# Nanobody mutations against a bacterial Beta-Ig-H3/fasciclin protein

Target, Beta-Ig-H3/fasciclin: MSSSPFSRTVAETVAADATFTSLDRAIVAAGLTDTLKTIGPFTLFAPTDAAFARLPEGTLENWLKPENKAELVSVLQYHLVHGRVSTSEVGRMRDARTVQGEAAVIRMTDGRVTINDANVSLAELPSSNGVIYPIDKVIVPIRH

Starting nanobody (numbered sequentially, without an antibody scheme): EVQLVESGGGLVQAGGSLRLSCVASGIISSDNTMAWYRQPPGNERDWVATILRGRTNYADSVKGRFTVSRDNAKNTLYLQMNSLEPEDTATYYCWDFNDNIWGQGTLVTVSS

Co-folded model of the target and the binder:
Amino acid sequence: MSSSPFSRTVAETVAADATFTSLDRAIVAAGLTDTLKTIGPFTLFAPTDAAFARLPEGTLENWLKPENKAELVSVLQYHLVHGRVSTSEVGRMRDARTVQGEAAVIRMTDGRVTINDANVSLAELPSSNGVIYPIDKVIVPIRH
Amino acid sequence: EVQLVESGGGLVQAGGSLRLSCVASGIISSDNTMAWYRQPPGNERDWVATILRGRTNYADSVKGRFTVSRDNAKNTLYLQMNSLEPEDTATYYCWDFNDNIWGQGTLVTVSS
Repeated sequence: MSSSPFSRTVAETVAADATFTSLDRAIVAAGLTDTLKTIGPFTLFAPTDAAFARLPEGTLENWLKPENKAELVSVLQYHLVHGRVSTSEVGRMRDARTVQGEAAVIRMTDGRVTINDANVSLAELPSSNGVIYPIDKVIVPIRH
Repeated sequence: EVQLVESGGGLVQAGGSLRLSCVASGIISSDNTMAWYRQPPGNERDWVATILRGRTNYADSVKGRFTVSRDNAKNTLYLQMNSLEPEDTATYYCWDFNDNIWGQGTLVTVSS
């Protein structure tokens, strides 16, 4: 395990950051911690705790139930894109081809980037196996 | 412990085709996301294709030339590679995203 921020995987970066406590719980419950430590590379659109708080009451609690693991995995996969997408690339994209399989819509409007309806912070977090873009809303696929 | 074993690699002329197979030693859920990655000589491993319940996605560099498919009854993931180019030369790996299982890889060499 690396001791520096530039040596941390996306999973480790999320686990170490106090703004991603709900996301870390979700990754662990989905059984994806080791997956997100692998060689990647991944781009993670990472909802903050504030983003999770915007969900209907009880949504995260229901996702954390063992019987809902498949749905939780699908939601997490919808936040992942294969490859390391740079800040300049994300601004030029029209959509993100998510690991889940459904596209998420990328828009650039007045210098602001959104993925679906979520604002994307372009102050990316460094990771050894990818890049993390904080987002202010949990994005949910139509299909699970 | 389930293992993934790739096969079907080899030497092929530019413009040719190969089909790669990835066989699991045990049952992998039909709900697992399966992927192909490749590692060109001297370079990092790159994503190629992903399949989940028939939904497929491809890297831009292979769209229209490569097709990923899965036969759940045979526990096998396939990559059909057409119109091969020298830039496709790499070791190809299959990956089970959900259970984080990688195969050992199969080498594809595309000669001009």

All structures and binding effects here are computed predictions, not experimental observations.

## 1. L52→V

The predicted effect of L52→V, in CDR2, is positive relative to the starting design. Leucine only grazes target Q77 and Q100, while valine sits lightly against the target loop at V99, Q100 and G101. A shorter, β-branched side chain may fit better beside this loop, although such faint contacts do not establish the cause. V52 is carried forward.

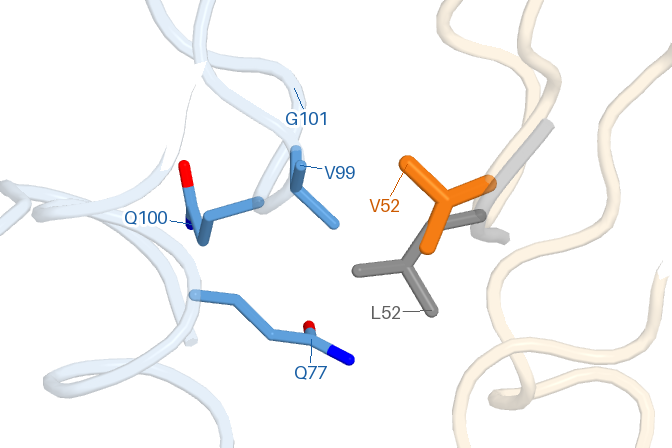
L52→V, with the old side chain in gray, the new one in orange, and target Q77, V99, Q100 and G101 in blue. These views use one predicted model apiece and draw its polar contacts as dashes; some don't hold up in repeat predictions, and the text doesn't count them.

## 2. A59→K

With A59→K in CDR2, the variant scores about level with the best design so far. Neither alanine nor lysine makes a lasting contact with the target, which probably explains why the added length and charge matter so little. A59 stays.

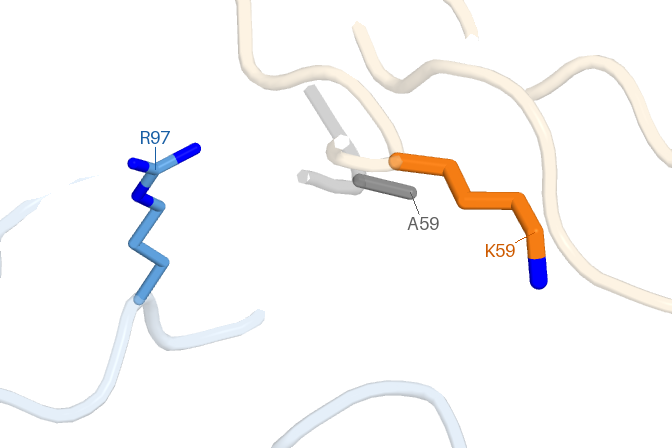
A59→K, shown with target R97.

## 3. N100→D

N100→D, in CDR3, has a strongly negative predicted effect. Asparagine hydrogen-bonds to the backbone of target D34 and rests against T35, whereas the aspartate variant cannot be placed reliably. Aspartate lacks the amide's hydrogen-bond donor and would bring a negative charge close to target D34, and either change could be responsible. N100 is retained.

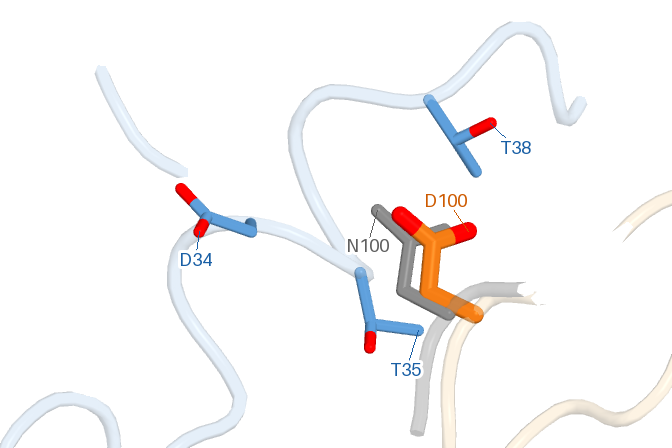
N100→D, with target D34, T35 and T38.

## 4. T33→I

The CDR1 mutation T33→I scores far below the best design so far. Threonine forms a hydrogen bond with Q77, on a target helix. Isoleucine is larger and has no hydroxyl to offer that polar partner, a likely reason why no dependable binding mode emerges. The binder keeps T33.

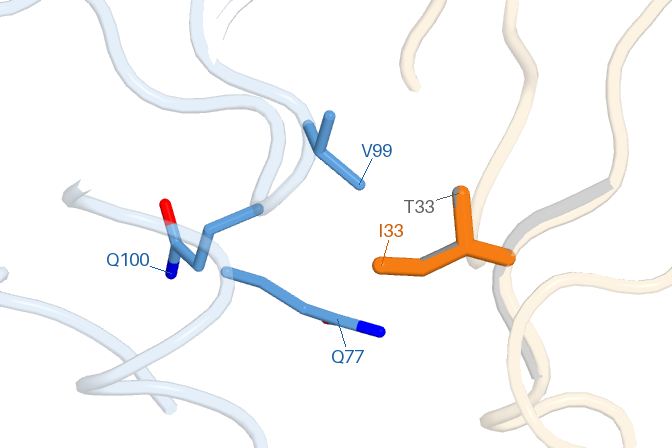
T33→I, with the variant overlaid on the earlier design's pose, and target Q77, V99 and Q100.

## 5. F97→W

For F97→W, in CDR3, the predicted effect is strongly negative. Phenylalanine nestles among target L32, T35, Q77, L80 and V99, and its backbone hydrogen-bonds to T35. With tryptophan, the position of the binder becomes uncertain. This largely hydrophobic pocket may be too tight for a double ring, and F97 stays.

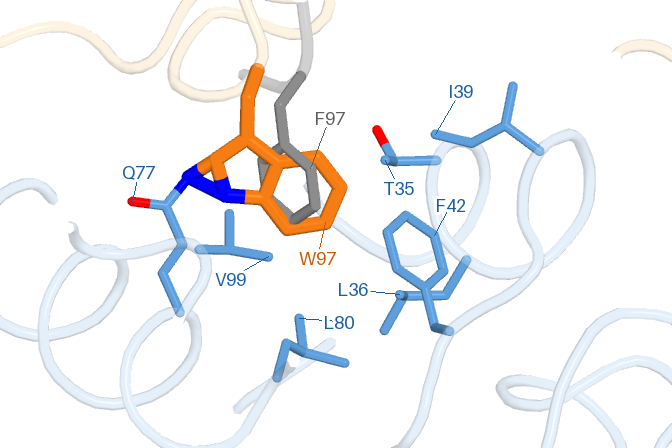
F97→W, with target T35, L36, I39, F42, Q77, L80 and V99.

## 6. R53→K

R53→K, in CDR2, scores above the best design so far. Arginine hydrogen-bonds to the backbone of target H144, at the end of the chain. Lysine preserves that bond and the positive charge, and it also lies against H144. Its slimmer tip may let it settle closer than a broad guanidinium group can. K53 is carried forward with V52.

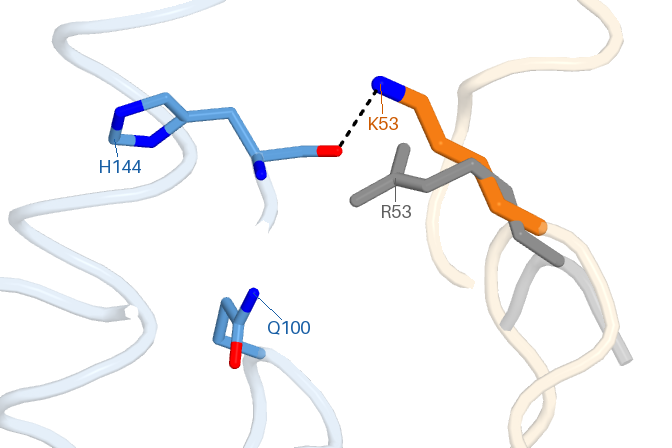
R53→K, shown with target Q100 and H144.

## 7. R55→S

The predicted effect of R55→S, also in CDR2, is negative. Arginine reaches the backbone of target Q100 with a hydrogen bond, while serine merely brushes G101. Serine is probably too short to hold on to this loop, so R55 remains.

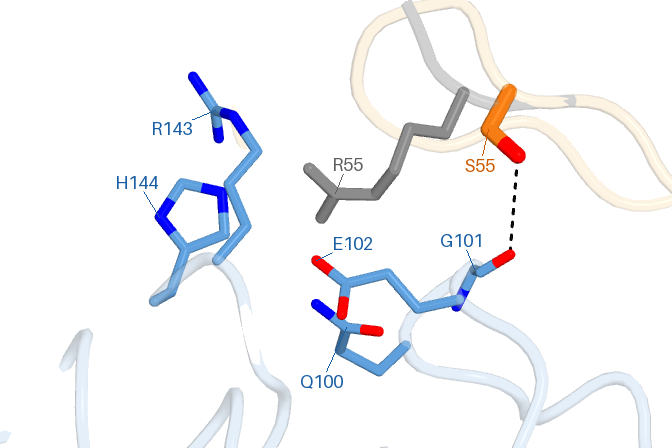
R55→S, with target Q100, G101, E102, R143 and H144.

## 8. N57→I

A variant carrying N57→I in CDR2 scores above the best design so far. Asparagine leans on target R97 and hydrogen-bonds to the backbone of G101. Isoleucine gives up the bond but stays against R97, whose long aliphatic stem may suit a nonpolar neighbor.

Elsewhere, binder W102 gains contact with target I39, binder Y37 loses contact with target H82, and binder N98 loses a hydrogen bond to target Q77. With this mixture of changes, the gain cannot be traced to a single contact. I57 joins V52 and K53.

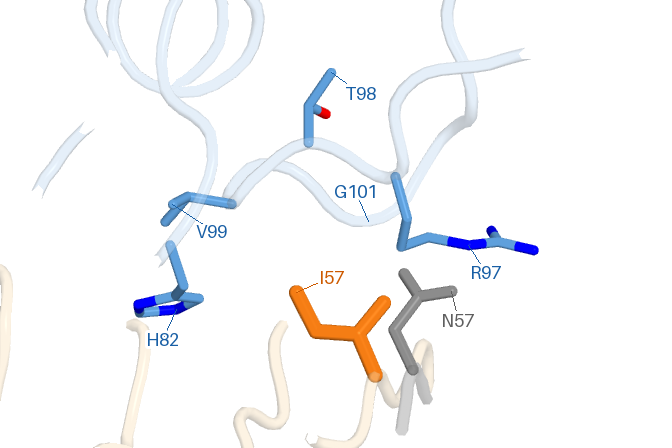
N57→I, with target H82, R97, T98, V99 and G101.

## 9. N98→H

N98→H, in CDR3, scores far below the best design so far. Asparagine only skims target G31, L32, T35, V73 and Q77, yet histidine leaves the complex without a trustworthy arrangement. The light contacts do not explain so large a drop, though a ring may be too bulky this close to the target helices. N98 is kept.

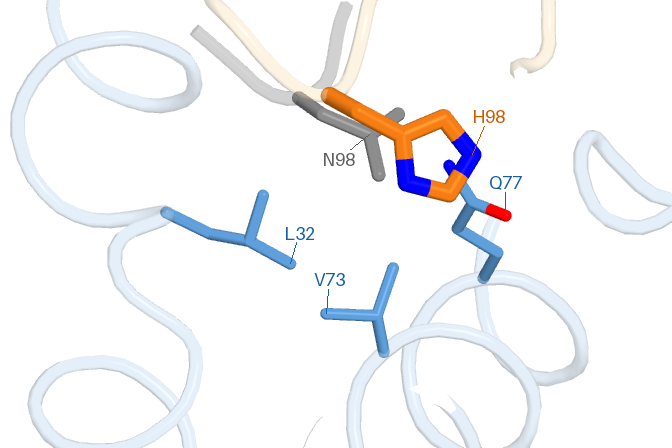
N98→H, shown with target L32, V73 and Q77.

## 10. T50→A

For T50→A, in CDR2, the predicted effect is sharply negative. Threonine hydrogen-bonds to H82, on a target strand. Alanine's methyl group cannot do this, and the variant has no well-defined placement. The bond appears to be an important anchor, and T50 stays.

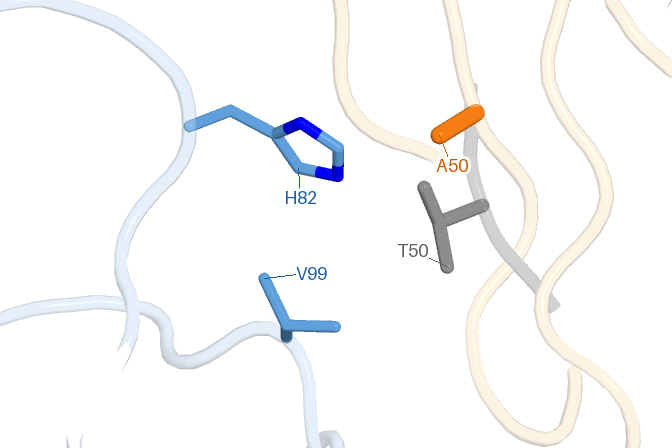
T50→A, with target H82 and V99.

## 11. N98→Y

The CDR3 mutation N98→Y has a strongly negative predicted effect. Asparagine's glancing contacts around target L32, V73 and Q77 give way to a complex that cannot be modelled with confidence. Tyrosine, like histidine, is a larger aromatic residue, which supports the idea that space is limited here. The mutation is dropped.

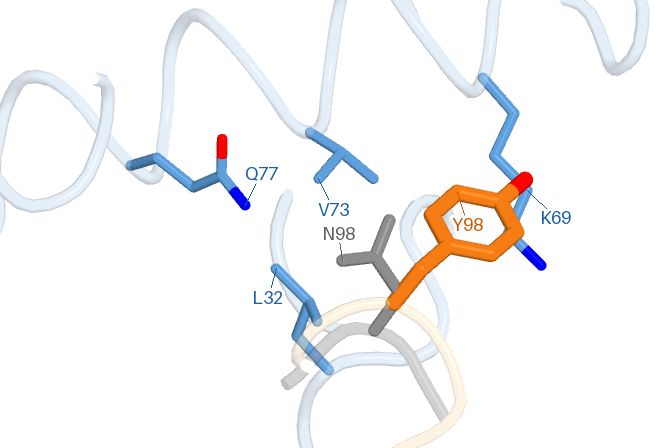
N98→Y, with target L32, K69, V73 and Q77.

## 12. V52→P

With V52→P in CDR2, the variant scores below the best design so far. Valine by now rests against target Q100, and proline does too. However, binder K53 and R55 lose their hydrogen bonds to the backbones of target H144 and Q100, respectively. Proline's constrained backbone may reshape the CDR and pull these neighbors out of position. V52 is retained.

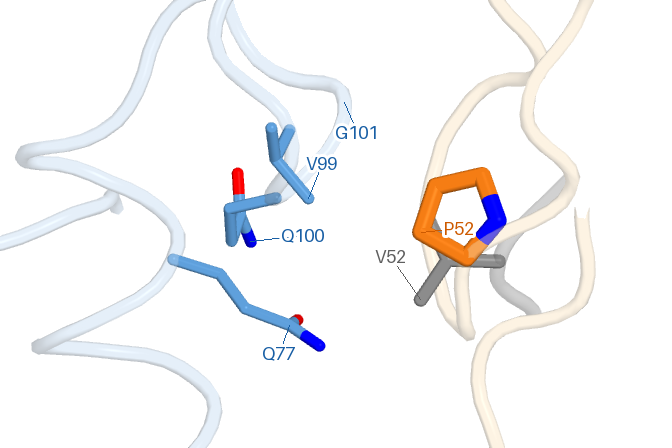
V52→P, shown with target Q77, V99, Q100 and G101.

## 13. I57→E

The predicted effect of I57→E, in CDR2, is strongly negative. Both side chains lie against target R97, but glutamate forms no salt bridge with it despite the opposite charge. Binder R55 loses its contact with target G101. Meanwhile, binder Y37 regains contact with target H82, binder N98 regains its bond to target Q77, and binder E44 forms a salt bridge with target R84.

These contacts do not account for the result. One possibility is that partly burying a charge carries a cost that neutral asparagine and isoleucine avoid. I57 stays.

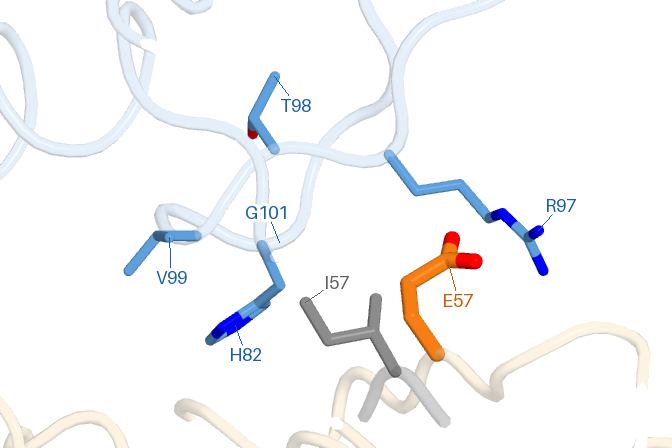
I57→E, with target H82, R97, T98, V99 and G101.

## 14. F97→W

F97→W, now made alongside K53 and I57, scores far below the best design so far. Phenylalanine still occupies the pocket of target L32, T35, Q77, L80 and V99, and tryptophan again yields no reliable binding mode. The CDR2 changes seem to give CDR3 no extra tolerance for a larger ring. F97 remains.

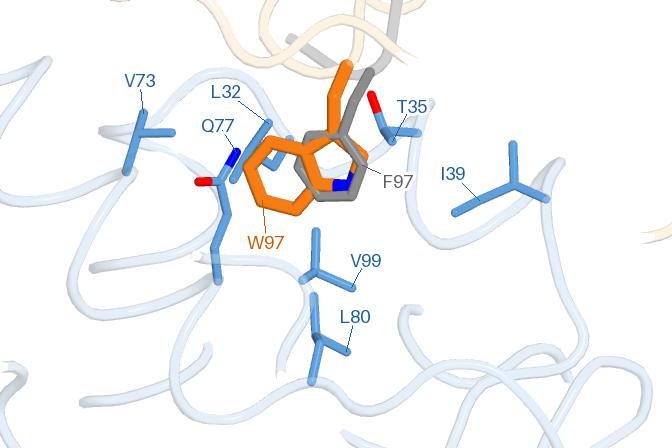
F97→W, with target L32, T35, I39, V73, Q77, L80 and V99.

## 15. F97→Y

At the same CDR3 position, F97→Y has a strongly negative predicted effect. Tyrosine adds only a hydroxyl to the ring, but the binder's placement becomes uncertain. The pocket around target L32, L80 and V99 probably lacks either the room or a hydrogen-bond partner for that group. Phenylalanine is kept.

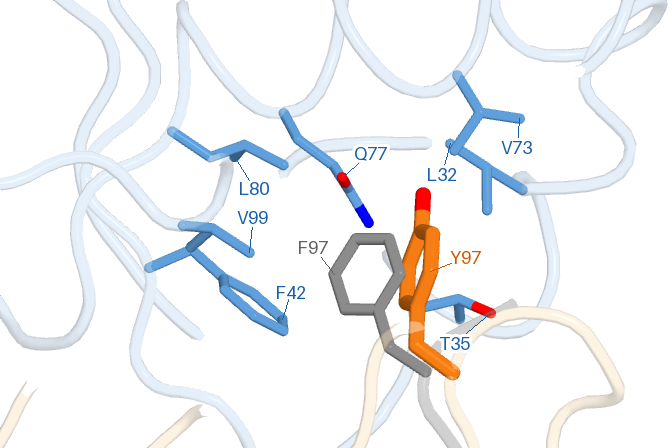
F97→Y, with the variant overlaid on the earlier design's pose, and target L32, T35, F42, V73, Q77, L80 and V99.

## 16. W95→Y

W95→Y, in CDR3, scores far below the best design so far. Tryptophan spreads across target T35, T38 and F42, whereas the tyrosine variant finds no convincing position on the target. A smaller ring with a polar tip may be unable to cover this patch as the indole does. W95 stays.

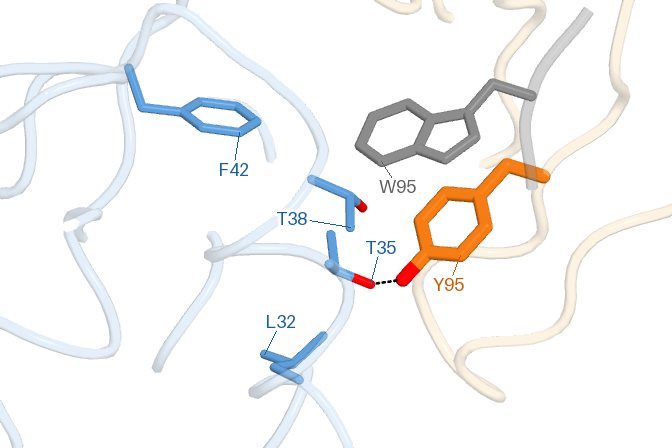
W95→Y, shown with target L32, T35, T38 and F42.

## 17. F97→S

For F97→S, in CDR3, the predicted effect is sharply negative. The binder adopts a different pose, in which serine has no persistent target contact. Both the pocket contacts and the backbone bond to target T35 are gone from this position. A small polar side chain presumably cannot anchor the loop in a hydrophobic site, and the mutation is discarded.

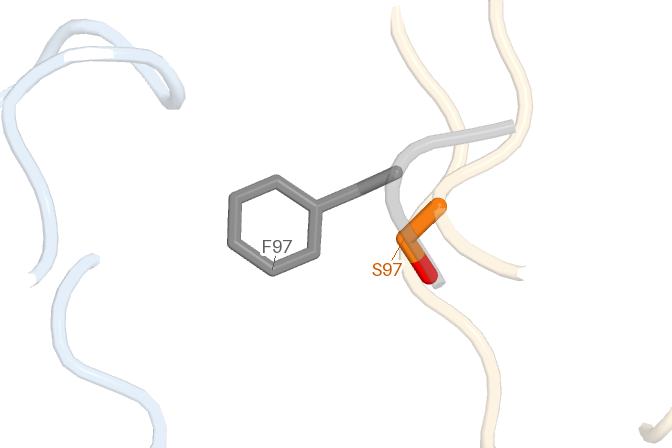
F97→S, with the old binder overlaid on the new pose and no target residue near enough to draw.

## 18. F97→L

The CDR3 variant F97→L scores far below the best design so far. The binder shifts to another pose, and leucine only grazes target P66 and K69 instead of filling phenylalanine's pocket. Taken with tryptophan, tyrosine and serine, this suggests that the site needs the size and flat shape of a phenyl ring as well as hydrophobicity. F97 is retained.

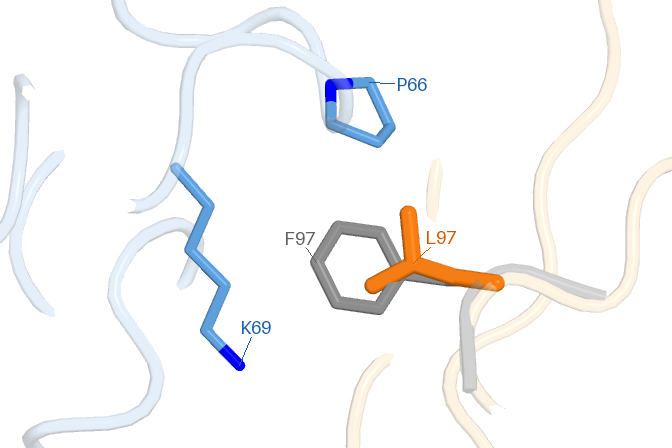
F97→L, with the old binder overlaid on the new pose, and target P66 and K69.

## The final design

The best design overall is L52→V + R53→K + N57→I, with all three mutations in CDR2. It scores far above the starting design, and its interface is predicted with confidence.

Final nanobody: EVQLVESGGGLVQAGGSLRLSCVASGIISSDNTMAWYRQPPGNERDWVATIVKGRTIYADSVKGRFTVSRDNAKNTLYLQMNSLEPEDTATYYCWDFNDNIWGQGTLVTVSS

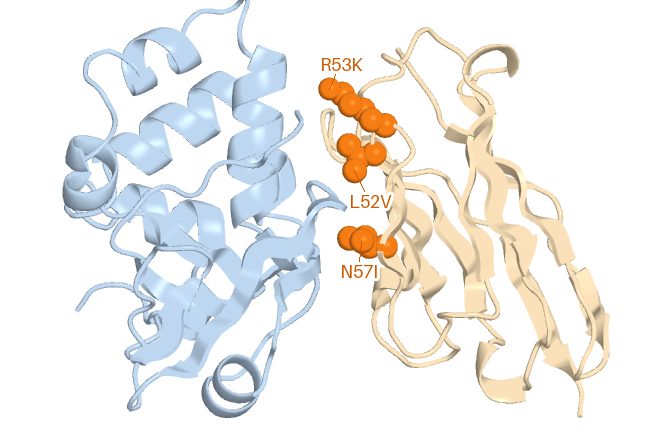
The whole final complex, with the target in pale blue, the binder in pale orange, and side chains that differ from the start as orange spheres.

## What this target wants from a binder

The predictions favor an aromatic core in CDR3: phenylalanine at 97 in the pocket of target L32, T35, Q77, L80 and V99, and tryptophan at 95 across target T35, T38 and F42. Around this core they favor small, neutral polar residues. Binder T33 bonds to target Q77, binder T50 bonds to target H82, and binder N100 lies against target D34 and T35. The framework also takes part, with R45 and W102 on target I39 and W47 on target H82, though no variant tests these positions.

In CDR2, the predictions favor compact valine at 52 beside target Q100, lysine at 53 against target H144, and nonpolar isoleucine at 57 on target R97. Arginine at 55 reaches the backbone of target Q100 and is preferred to serine despite the nearby positive charge of target R143.

The changes to avoid, as modelled, are replacing F97 or W95 even with another aromatic residue, removing the hydroxyl at 33 or 50, placing a ring at 98, putting proline at 52, shortening 55 to serine, and introducing a negative charge at 57 or 100.